# Mutating a minibinder against a bacterial nuclear transport factor 2 family protein

The target was a bacterial nuclear transport factor 2 family protein.

Target sequence: MNSQEGLEYIRGYFDDLFVKRNIDTLDDYLDKSYFDDDIGDPSVDHIQNSKEFLQNLFSCEPAINVEVLDAKVYDAVITAYLEWYKMNSNNRETIRKGVAIFVMNGKQIVKRHTFIYQSSEKVN

Starting minibinder: MTFREALREFIRWMIRVQARMNDDKDPEERYFDLLRIVRTFDRLLSKPIGEPALTEEDIEELVEELAREQ

Predicted starting complex, target first:
């Protein structure tokens, strides 16, 4: 998989979740052994935890979306540069930026690490 | 491409990504963030999975070398 293919894969993943709001598609994207470093606890069902997190997120932030700004691929690892944002009419507001590392097993994601980068603490 | 060549390309890519983030972190904070990400990348790609291929000193030297290229 080259970096353009990895970019398109991860864009499809975030599009299905954040544009189409199809949370159940995680069963297709995520390996049965999926591990999210942000959840951390190996005794927790990480697929179900991710679904519940997204359900709550979309309830609390109905305008939230993610743009995949760039991606780099080596072997079975896709690293994506991400921007979380919301649209207020025609105005785009950046919520945060970050980098996520996705470890692939075939066509499924088996592991994820997310690193959040913020430009500064927002003062409203 | 060898693992070390891939790691160099990843570090170069990450340095460009950090520059595009337009954050207000000072250079030391960005350096330690970069070390953390590179250590994670090494661990995820090393064989056996989860065991790093490089020492922390090796990673520091490599990151410092490539940061000076920018």
């Amino acid at each position: 998989m080259n970096s353009q293919e990895g970019l398109e894969y991860i864009r499809g993943y975030f599009d299905d979740l954040f544009v189409k709001r199809n949370i159940d598609t995680l069963d297709d994207y995520l390996d049965k052994s999926y591990f999210d470093d942000d959840i951390g606890d190996p005794s927790v069902d990480h697929i179900q935890n991710s679904k519940e997190f997204l359900q709550n997120l979309f309830s609390c932030e109905p305008a939230i979306n993610v743009e995949v700004l760039d991606a780099k691929v080596y072997d079975a690892v896709i690293t994506a540069y991400l921007e979380w944002y919301k649209m207020n009419s025609n105005n785009r507001e950046t919520i945060r930026k970050g980098v996520a590392i996705f470890v692939m097993n075939g066509k499924q994601i088996v592991k994820r690490h997310t690193f959040i980068y913020q430009s500064s603490e927002k003062v409203n | 491409m060898t693992f070390r060549e891939a790691l160099r390309e990843f570090i170069r890519w990450m340095i460009r990504v950090q520059a595009r983030m337009n954050d207000d972190k000072d250079p030391e904070e960005r350096y330690f963030d970069l070390l953390r990400i590179v250590r994670t990348f090494d661990r995820l790609l090393s064989k056996p999975i989860g065991e790093p291929a490089l020492t922390e000193e090796d990673i520091e030297e490599l990151v410092e070398e490539l940061a000076r290229e920018q």

All structures and binding outcomes here were computed, and none was checked by experiment.

Variant 1. Predicted affinity following p.Glu9Asp/p.Met21Ile turned out higher than for the starting design. Both positions lay in binder helix 1. Glu9 had only grazed target Lys72, whereas the shorter Asp9 formed a salt bridge with it and also hydrogen-bonded to and rested against target Tyr74. Ile21 kept methionine's contacts with target Tyr81 and Tyr117 but lost Gly98, and binder Arg20 lost its salt bridge to target Asp70. The better-placed carboxylate seemed the likelier source of the gain, although it was not tested alone. Both mutations were carried forward, and this design became the reference.

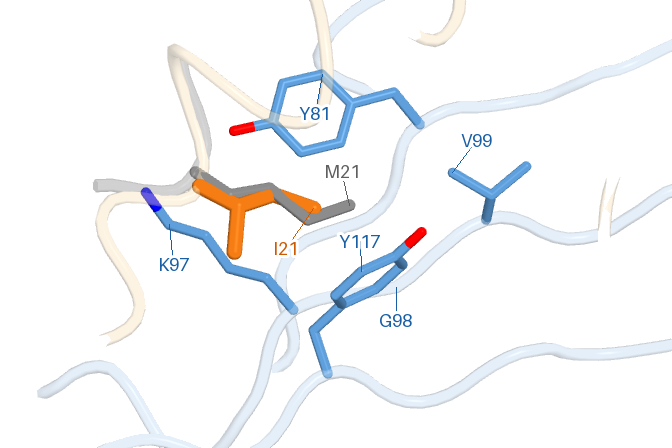
Binder p.Met21Ile near target Tyr81, Gly98 and Tyr117, with the old side chain gray, the new one orange and target residues blue. In every panel, a dashed line is a polar contact in that particular model; some don't hold up in repeat predictions, and the text doesn't count them.

Variant 2. Predicted affinity for p.Asp23Leu/p.Phe41Tyr went down sharply, and no reliable complex emerged. In the reference, loop residue Asp23 lay at the fringe of target Tyr117 and Gln118, while Phe41 in helix 2 sat against target Tyr74, Val77, Thr79 and Ile101. An added hydroxyl may have suited that largely nonpolar patch poorly, but the loop mutation could also have been responsible. The reference stood.

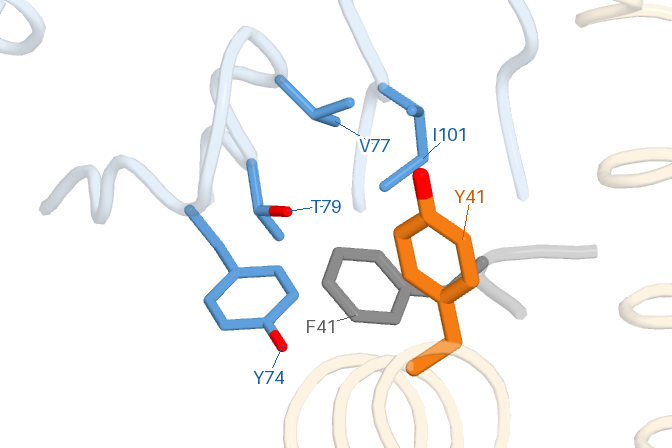
Binder p.Phe41Tyr beside target Tyr74, Val77, Thr79 and Ile101.

Variant 3. The binder with p.Ile37Leu/p.Ile49Leu roughly matched the reference in predicted binding. Both mutations moved a side-chain branch in helix 2 while preserving size and hydrophobicity. Leu37 still lay against target Phe115 and Tyr117, and Leu49 against target Asp75. These sites apparently accepted either isomer, but neither mutation was kept.

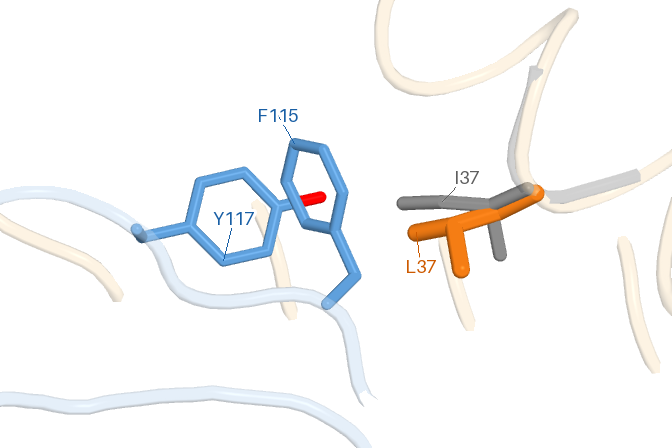
Binder p.Ile37Leu beside target Phe115 and Tyr117.

Variant 4. For p.Ile37Gln/p.Pro48Val, computed binding was far weaker, with no dependable placement on the target. Glutamine put a polar amide where isoleucine had covered the rings of target Phe115 and Tyr117, plausibly a poor exchange. Pro48 had only skirted target Asp75, Ala76, Val77 and Val103, but replacing a proline also changes backbone preferences, so either mutation could have mattered.

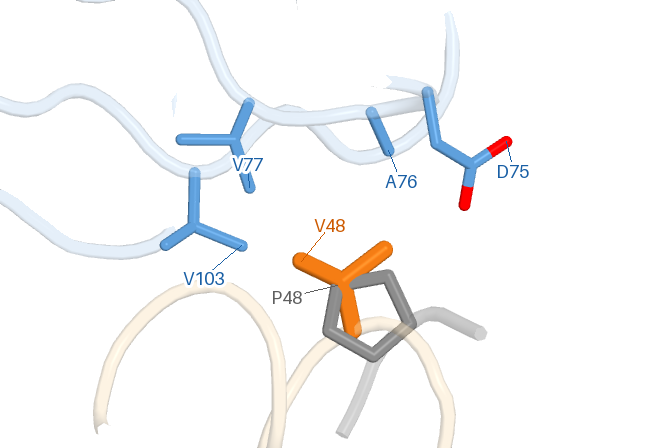
Binder p.Pro48Val near target Asp75, Ala76, Val77 and Val103, with the variant overlaid on the earlier pose.

Variant 5. Adding p.Phe10Val/p.Arg16Tyr to helix 1 was expected to make binding much weaker. Phe10 had pressed against target Tyr74 and Thr79, while the smaller valine only brushed Lys72 and Thr79. Neighboring binder Asp9 also lost its hold on Lys72 and Tyr74. Tyr16 removed the positive charge that arginine had held near Lys72, but found no lasting contact. Any electrostatic relief was probably outweighed by the disruption around positions 9 and 10.

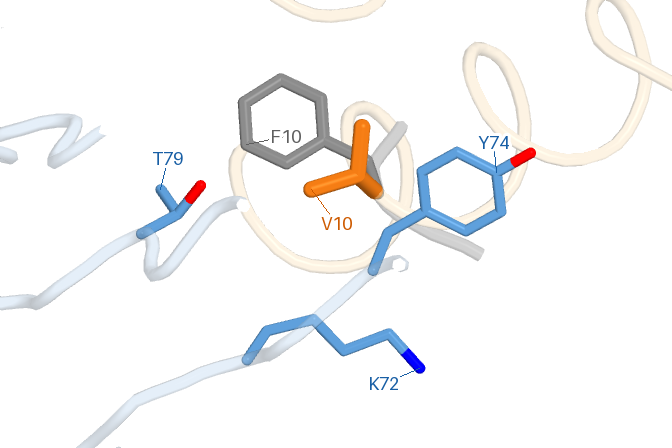
Binder p.Phe10Val near target Lys72, Tyr74 and Thr79.

Variant 6. Modelled affinity following p.Val17Phe/p.Asp23Leu turned out far lower, and the binder could not be placed with confidence. Val17 in helix 1 had already reached target Tyr81, so a bulky ring may have crowded the site. However, Leu23 had also appeared in variant 2, which left the loss of the loop aspartate as a competing explanation.

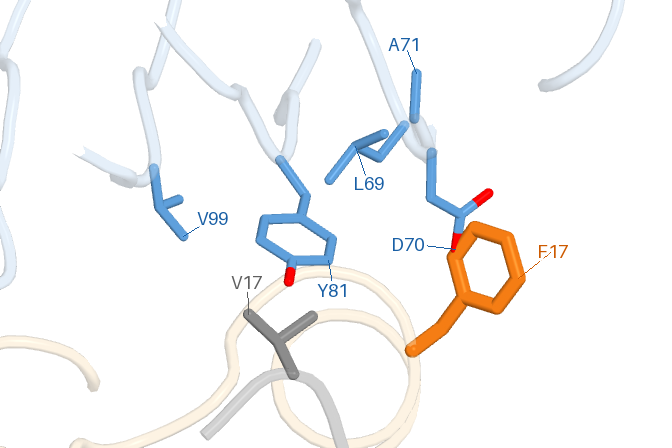
Binder p.Val17Phe near target Asp70, Tyr81 and Val99, with the variant overlaid on the earlier pose.

Variant 7. Predicted affinity for p.Arg36Ser/p.Leu44Ala stayed about the same. Both side chains in helix 2 became smaller. Ser36 kept only a trace of arginine's contact with target Phe115. Leu44 had rested on target Ile101, Val103 and Lys111, whereas alanine just reached Val77, Ile101 and Val103. Binder Thr40 gained contact with Ile101, perhaps in partial compensation, but the contacts did not fully explain this tolerance. The reference was retained.

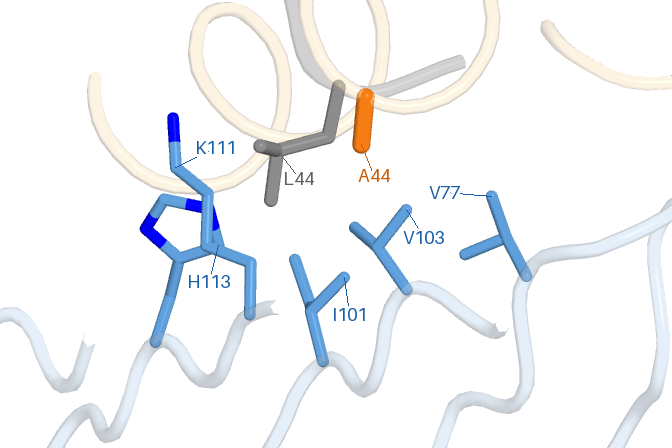
Binder p.Leu44Ala near target Val77, Ile101, Val103 and Lys111.

Variant 8. The binder with p.Ile37Leu/p.Leu44Asn fell far below the reference in predicted binding and yielded no trustworthy pose. Since Leu37 had been tolerated in variant 3, suspicion fell on Asn44. Unlike alanine, asparagine brought an amide that needed hydrogen-bond partners, which the side chains of target Ile101 and Val103 could not supply.

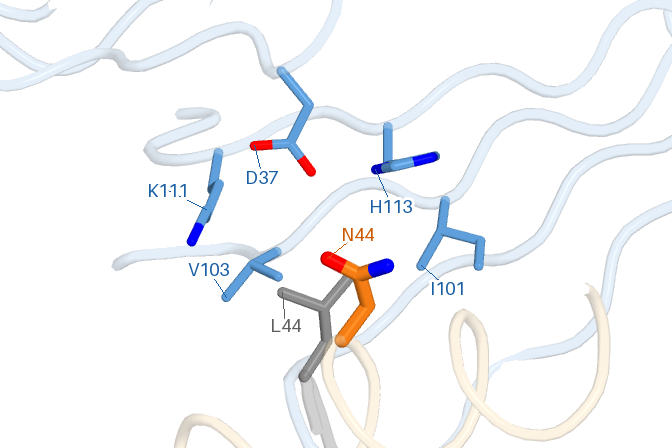
Binder p.Leu44Asn near target Ile101, Val103 and Lys111, with the variant overlaid on the earlier pose.

Variant 9. For p.Asp9Trp/p.Asp24Lys, computed binding was much weaker. Trp9 leaned on target Lys72, but the salt bridge and the Tyr74 contacts of aspartate were gone, and the binder shifted. In the loop, Lys24 formed a salt bridge to target Glu121 where Asp24 had had no regular partner. That new charge pair apparently could not offset the losses.

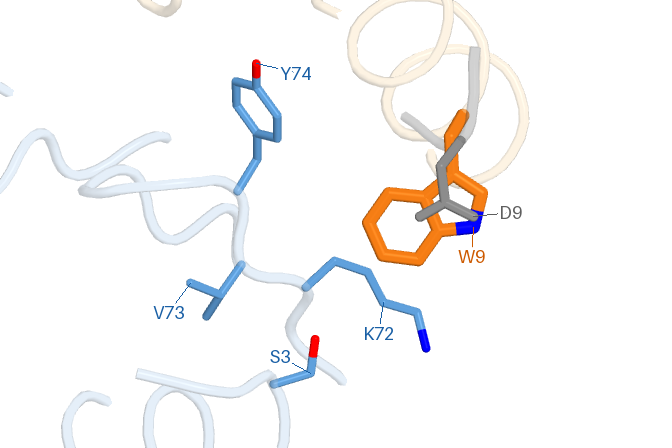
Binder p.Asp9Trp beside target Lys72, Val73 and Tyr74.

Variant 10. Adding p.Asp9Ala/p.Leu44Met was expected to weaken binding greatly, and no convincing complex was obtained. Alanine lacked the carboxylate that had engaged target Lys72 and Tyr74. Methionine kept position 44 nonpolar opposite target Ile101 and Val103, though with a longer, more flexible chain. The missing carboxylate was the more obvious suspect, but methionine could not be cleared.

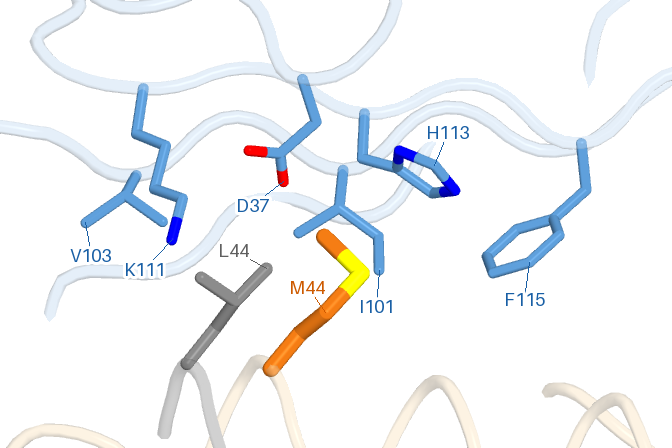
Binder p.Leu44Met near target Ile101, Val103, Lys111 and His113.

Variant 11. Predicted affinity following p.Trp13Val/p.Ile49Asn turned out far lower, leaving the binding position uncertain. Trp13 in helix 1 had hydrogen-bonded to target Asp70 and spread across Lys72, Thr79, Ala80, Tyr81 and Val99. Valine offered neither that breadth nor a side-chain hydrogen-bond donor. This probably mattered more than replacing Ile49, which had touched only target Asp75.

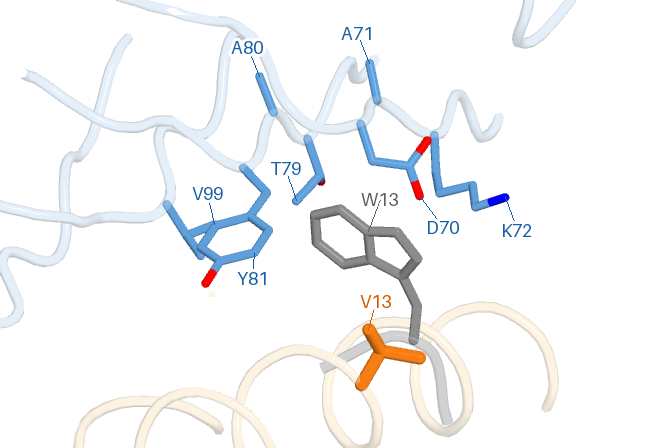
Binder p.Trp13Val among target Asp70, Lys72, Thr79, Tyr81 and Val99.

Variant 12. Predicted affinity for p.Phe10Tyr/p.Phe41Met went down steeply. Both phenylalanines had contacted target Tyr74 and Thr79, one from each helix. Tyr10 retained only Thr79, and Met41 made no persistent contact. The binder moved, with Ile21 leaving target Tyr81 and both Ile21 and Ile37 leaving Tyr117. The two rings may have set the seating of the whole binder, though their separate roles were unresolved.

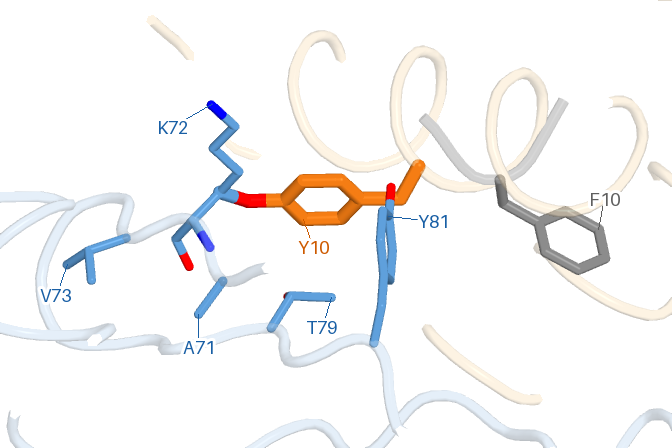
Binder p.Phe10Tyr near target Lys72, Thr79 and Tyr81, with the old binder overlaid on the new pose.

Variant 13. The binder with p.Asp23Phe/p.Leu45Phe badly underperformed the reference in predicted binding, with no credible docked structure. Leu45 in helix 2 had lain against target Tyr74, where a rigid ring may not have fitted. Yet, as in variants 2 and 6, a hydrophobic residue had also replaced Asp23. That aspartate may have supported the binder's loop, since its faint target contacts offered no explanation.

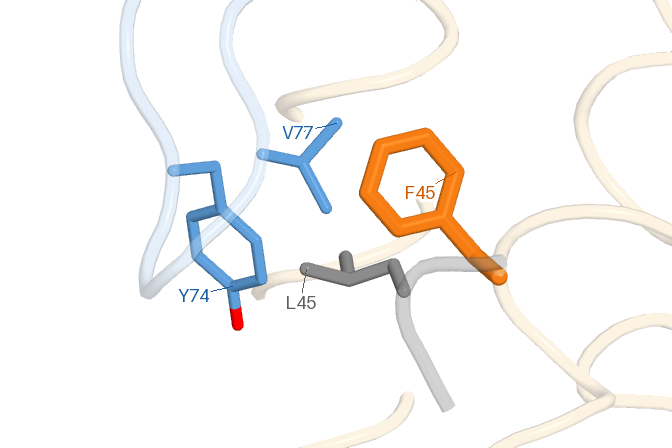
Binder p.Leu45Phe beside target Tyr74 and Val77.

Variant 14. For p.Asp9Asn/p.Asp24Asn, computed binding was far weaker. Asparagine preserved the approximate shape of aspartate while removing its charge. Asn9 no longer held target Lys72 or Tyr74, and binder Phe41 also lost Tyr74. Position 24 had no stable target contact before or after. The comparison suggested that position 9 needed the negative charge itself.

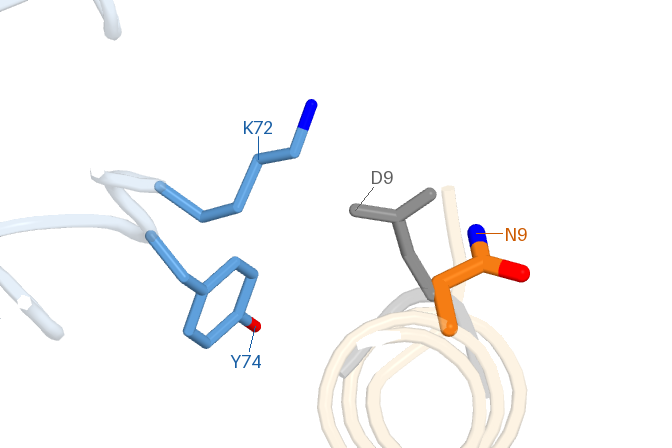
Binder p.Asp9Asn beside target Lys72 and Tyr74.

Variant 15. Adding p.Ala6Lys/p.Ile21Met was expected to make binding tighter. Ala6 in helix 1 had touched target Tyr74, and lysine kept that contact while reaching Asp75 to form a salt bridge. Restoring Met21 recovered target Gly98 alongside Tyr81 and Tyr117. The salt bridge from binder Arg20 to target Asp70 also returned, and a backbone hydrogen bond appeared between binder Phe10 and target Tyr74. Either mutation could have contributed. Both were kept in the new reference, together with Asp9.

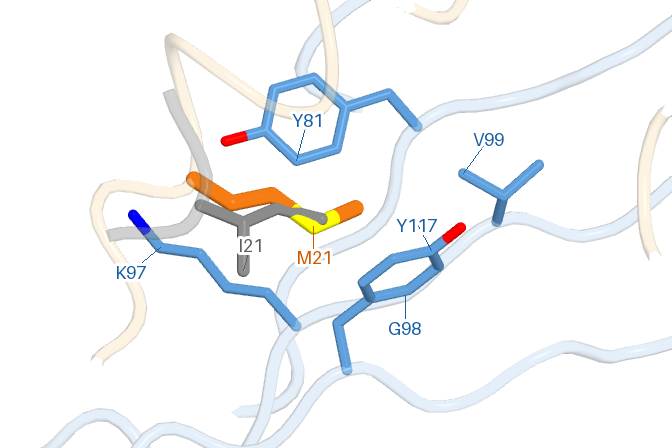
Binder p.Ile21Met near target Tyr81, Gly98 and Tyr117.

Variant 16. Modelled affinity following p.Asp24Asn/p.Leu44Lys turned out far lower, and no well-defined complex formed. In the new reference, Asp24 touched target Ser119, and Leu44 rested on target Ile101, Val103 and His113. Lysine introduced a charge at this mostly nonpolar site, with target Lys111 nearby. Poor solvation or repulsion was plausible, although Asn24 may have added to the loss.

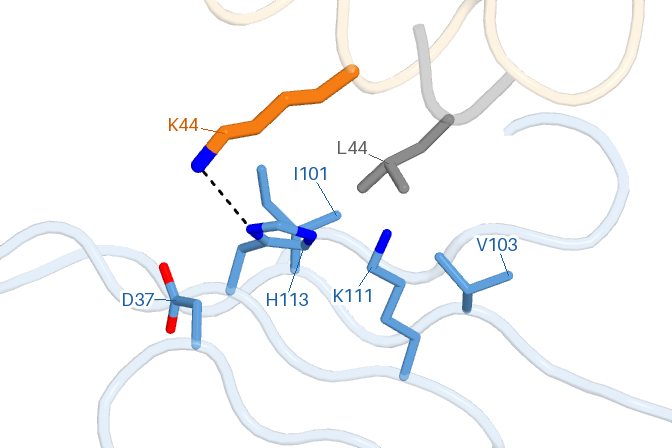
Binder p.Leu44Lys near target Ile101, Val103, Lys111 and His113.

Variant 17. Predicted affinity for p.Asp9Gly/p.Arg43His went down sharply, again without a reliable pose. Arg43 in helix 2 had no consistent target partner to lose. Glycine removed the side chain that linked target Lys72 and Tyr74, and it also tends to destabilize helices. Position 9 was therefore the likelier cause.

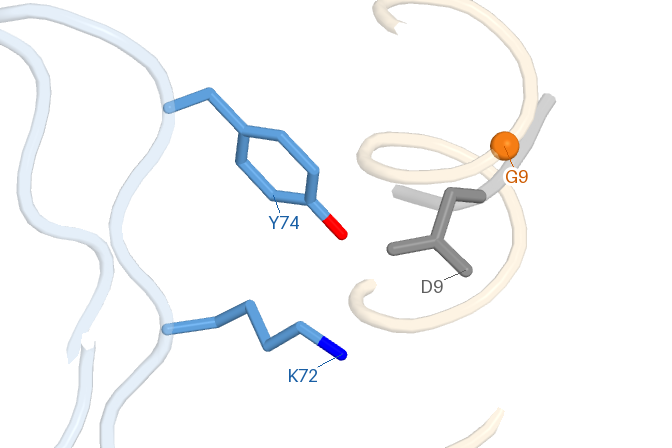
Binder p.Asp9Gly near target Lys72 and Tyr74, with the variant overlaid on the earlier pose.

Variant 18. The binder with p.Trp13Phe/p.Asp24Asn underperformed the reference in predicted binding. Phe13 preserved the packing against target Asp70, Ala71, Lys72 and Thr79, but lacked the indole NH that had hydrogen-bonded to Asp70. Asn24 lost target Ser119. The decline was milder than in the Val13 variant, suggesting that an aromatic ring did part of tryptophan's job, though the partner mutations and references differed. Neither mutation was kept.

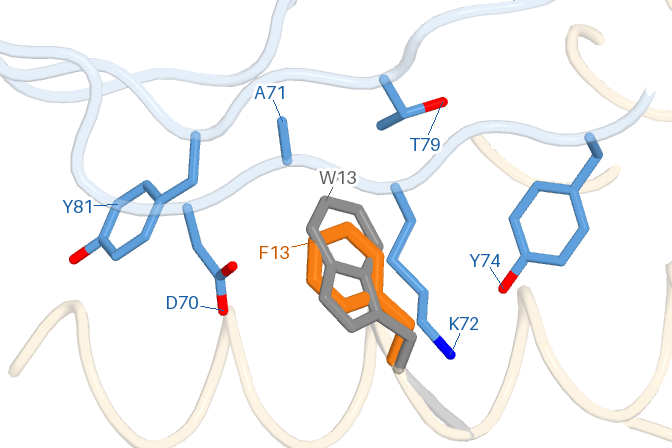
Binder p.Trp13Phe among target Asp70, Ala71, Lys72 and Thr79.

The best design overall was variant 15. It differed from the start only by p.Ala6Lys/p.Glu9Asp, yet was predicted to bind far better, with a confidently modelled interface.

Final minibinder: MTFREKLRDFIRWMIRVQARMNDDKDPEERYFDLLRIVRTFDRLLSKPIGEPALTEEDIEELVEELAREQ

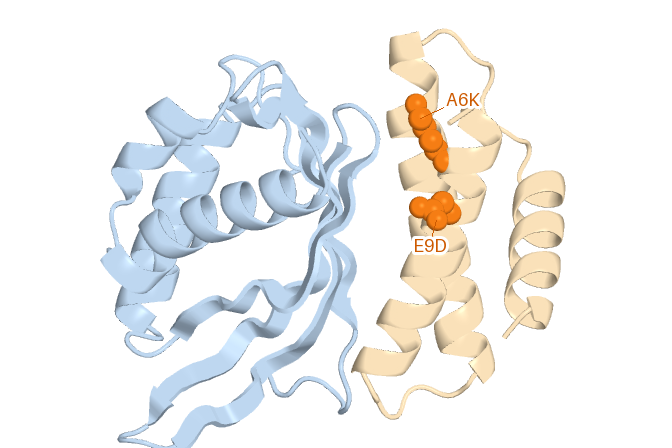
The final complex, with the target pale blue, the binder pale orange and side chains that differ from the start as orange spheres.

The predictions favored two helices laid across the target's strands, with a nonpolar center and matched charges at the edge. In helix 1, they favored Asp9 facing target Lys72 and Tyr74, Lys6 facing target Asp75, and Trp13 combining broad packing with a hydrogen bond to target Asp70. Binder Phe10 and Phe41 flanked target Tyr74. Nonpolar Val17 and Met21 met target Tyr81, while isoleucine or leucine at binder position 37 suited target Phe115 and Tyr117. Opposite target Ile101 and Val103, position 44 accepted leucine or alanine.

The predictions disfavored removing the charge at binder position 9, replacing the aromatic residues at 10, 13 or 41, and putting polar side chains at 37 or 44. Larger rings at 17 or 45 and hydrophobic replacements for Asp23 also appeared only in much poorer variants. Because mutations always came in pairs, these preferences remained inferences about individual positions.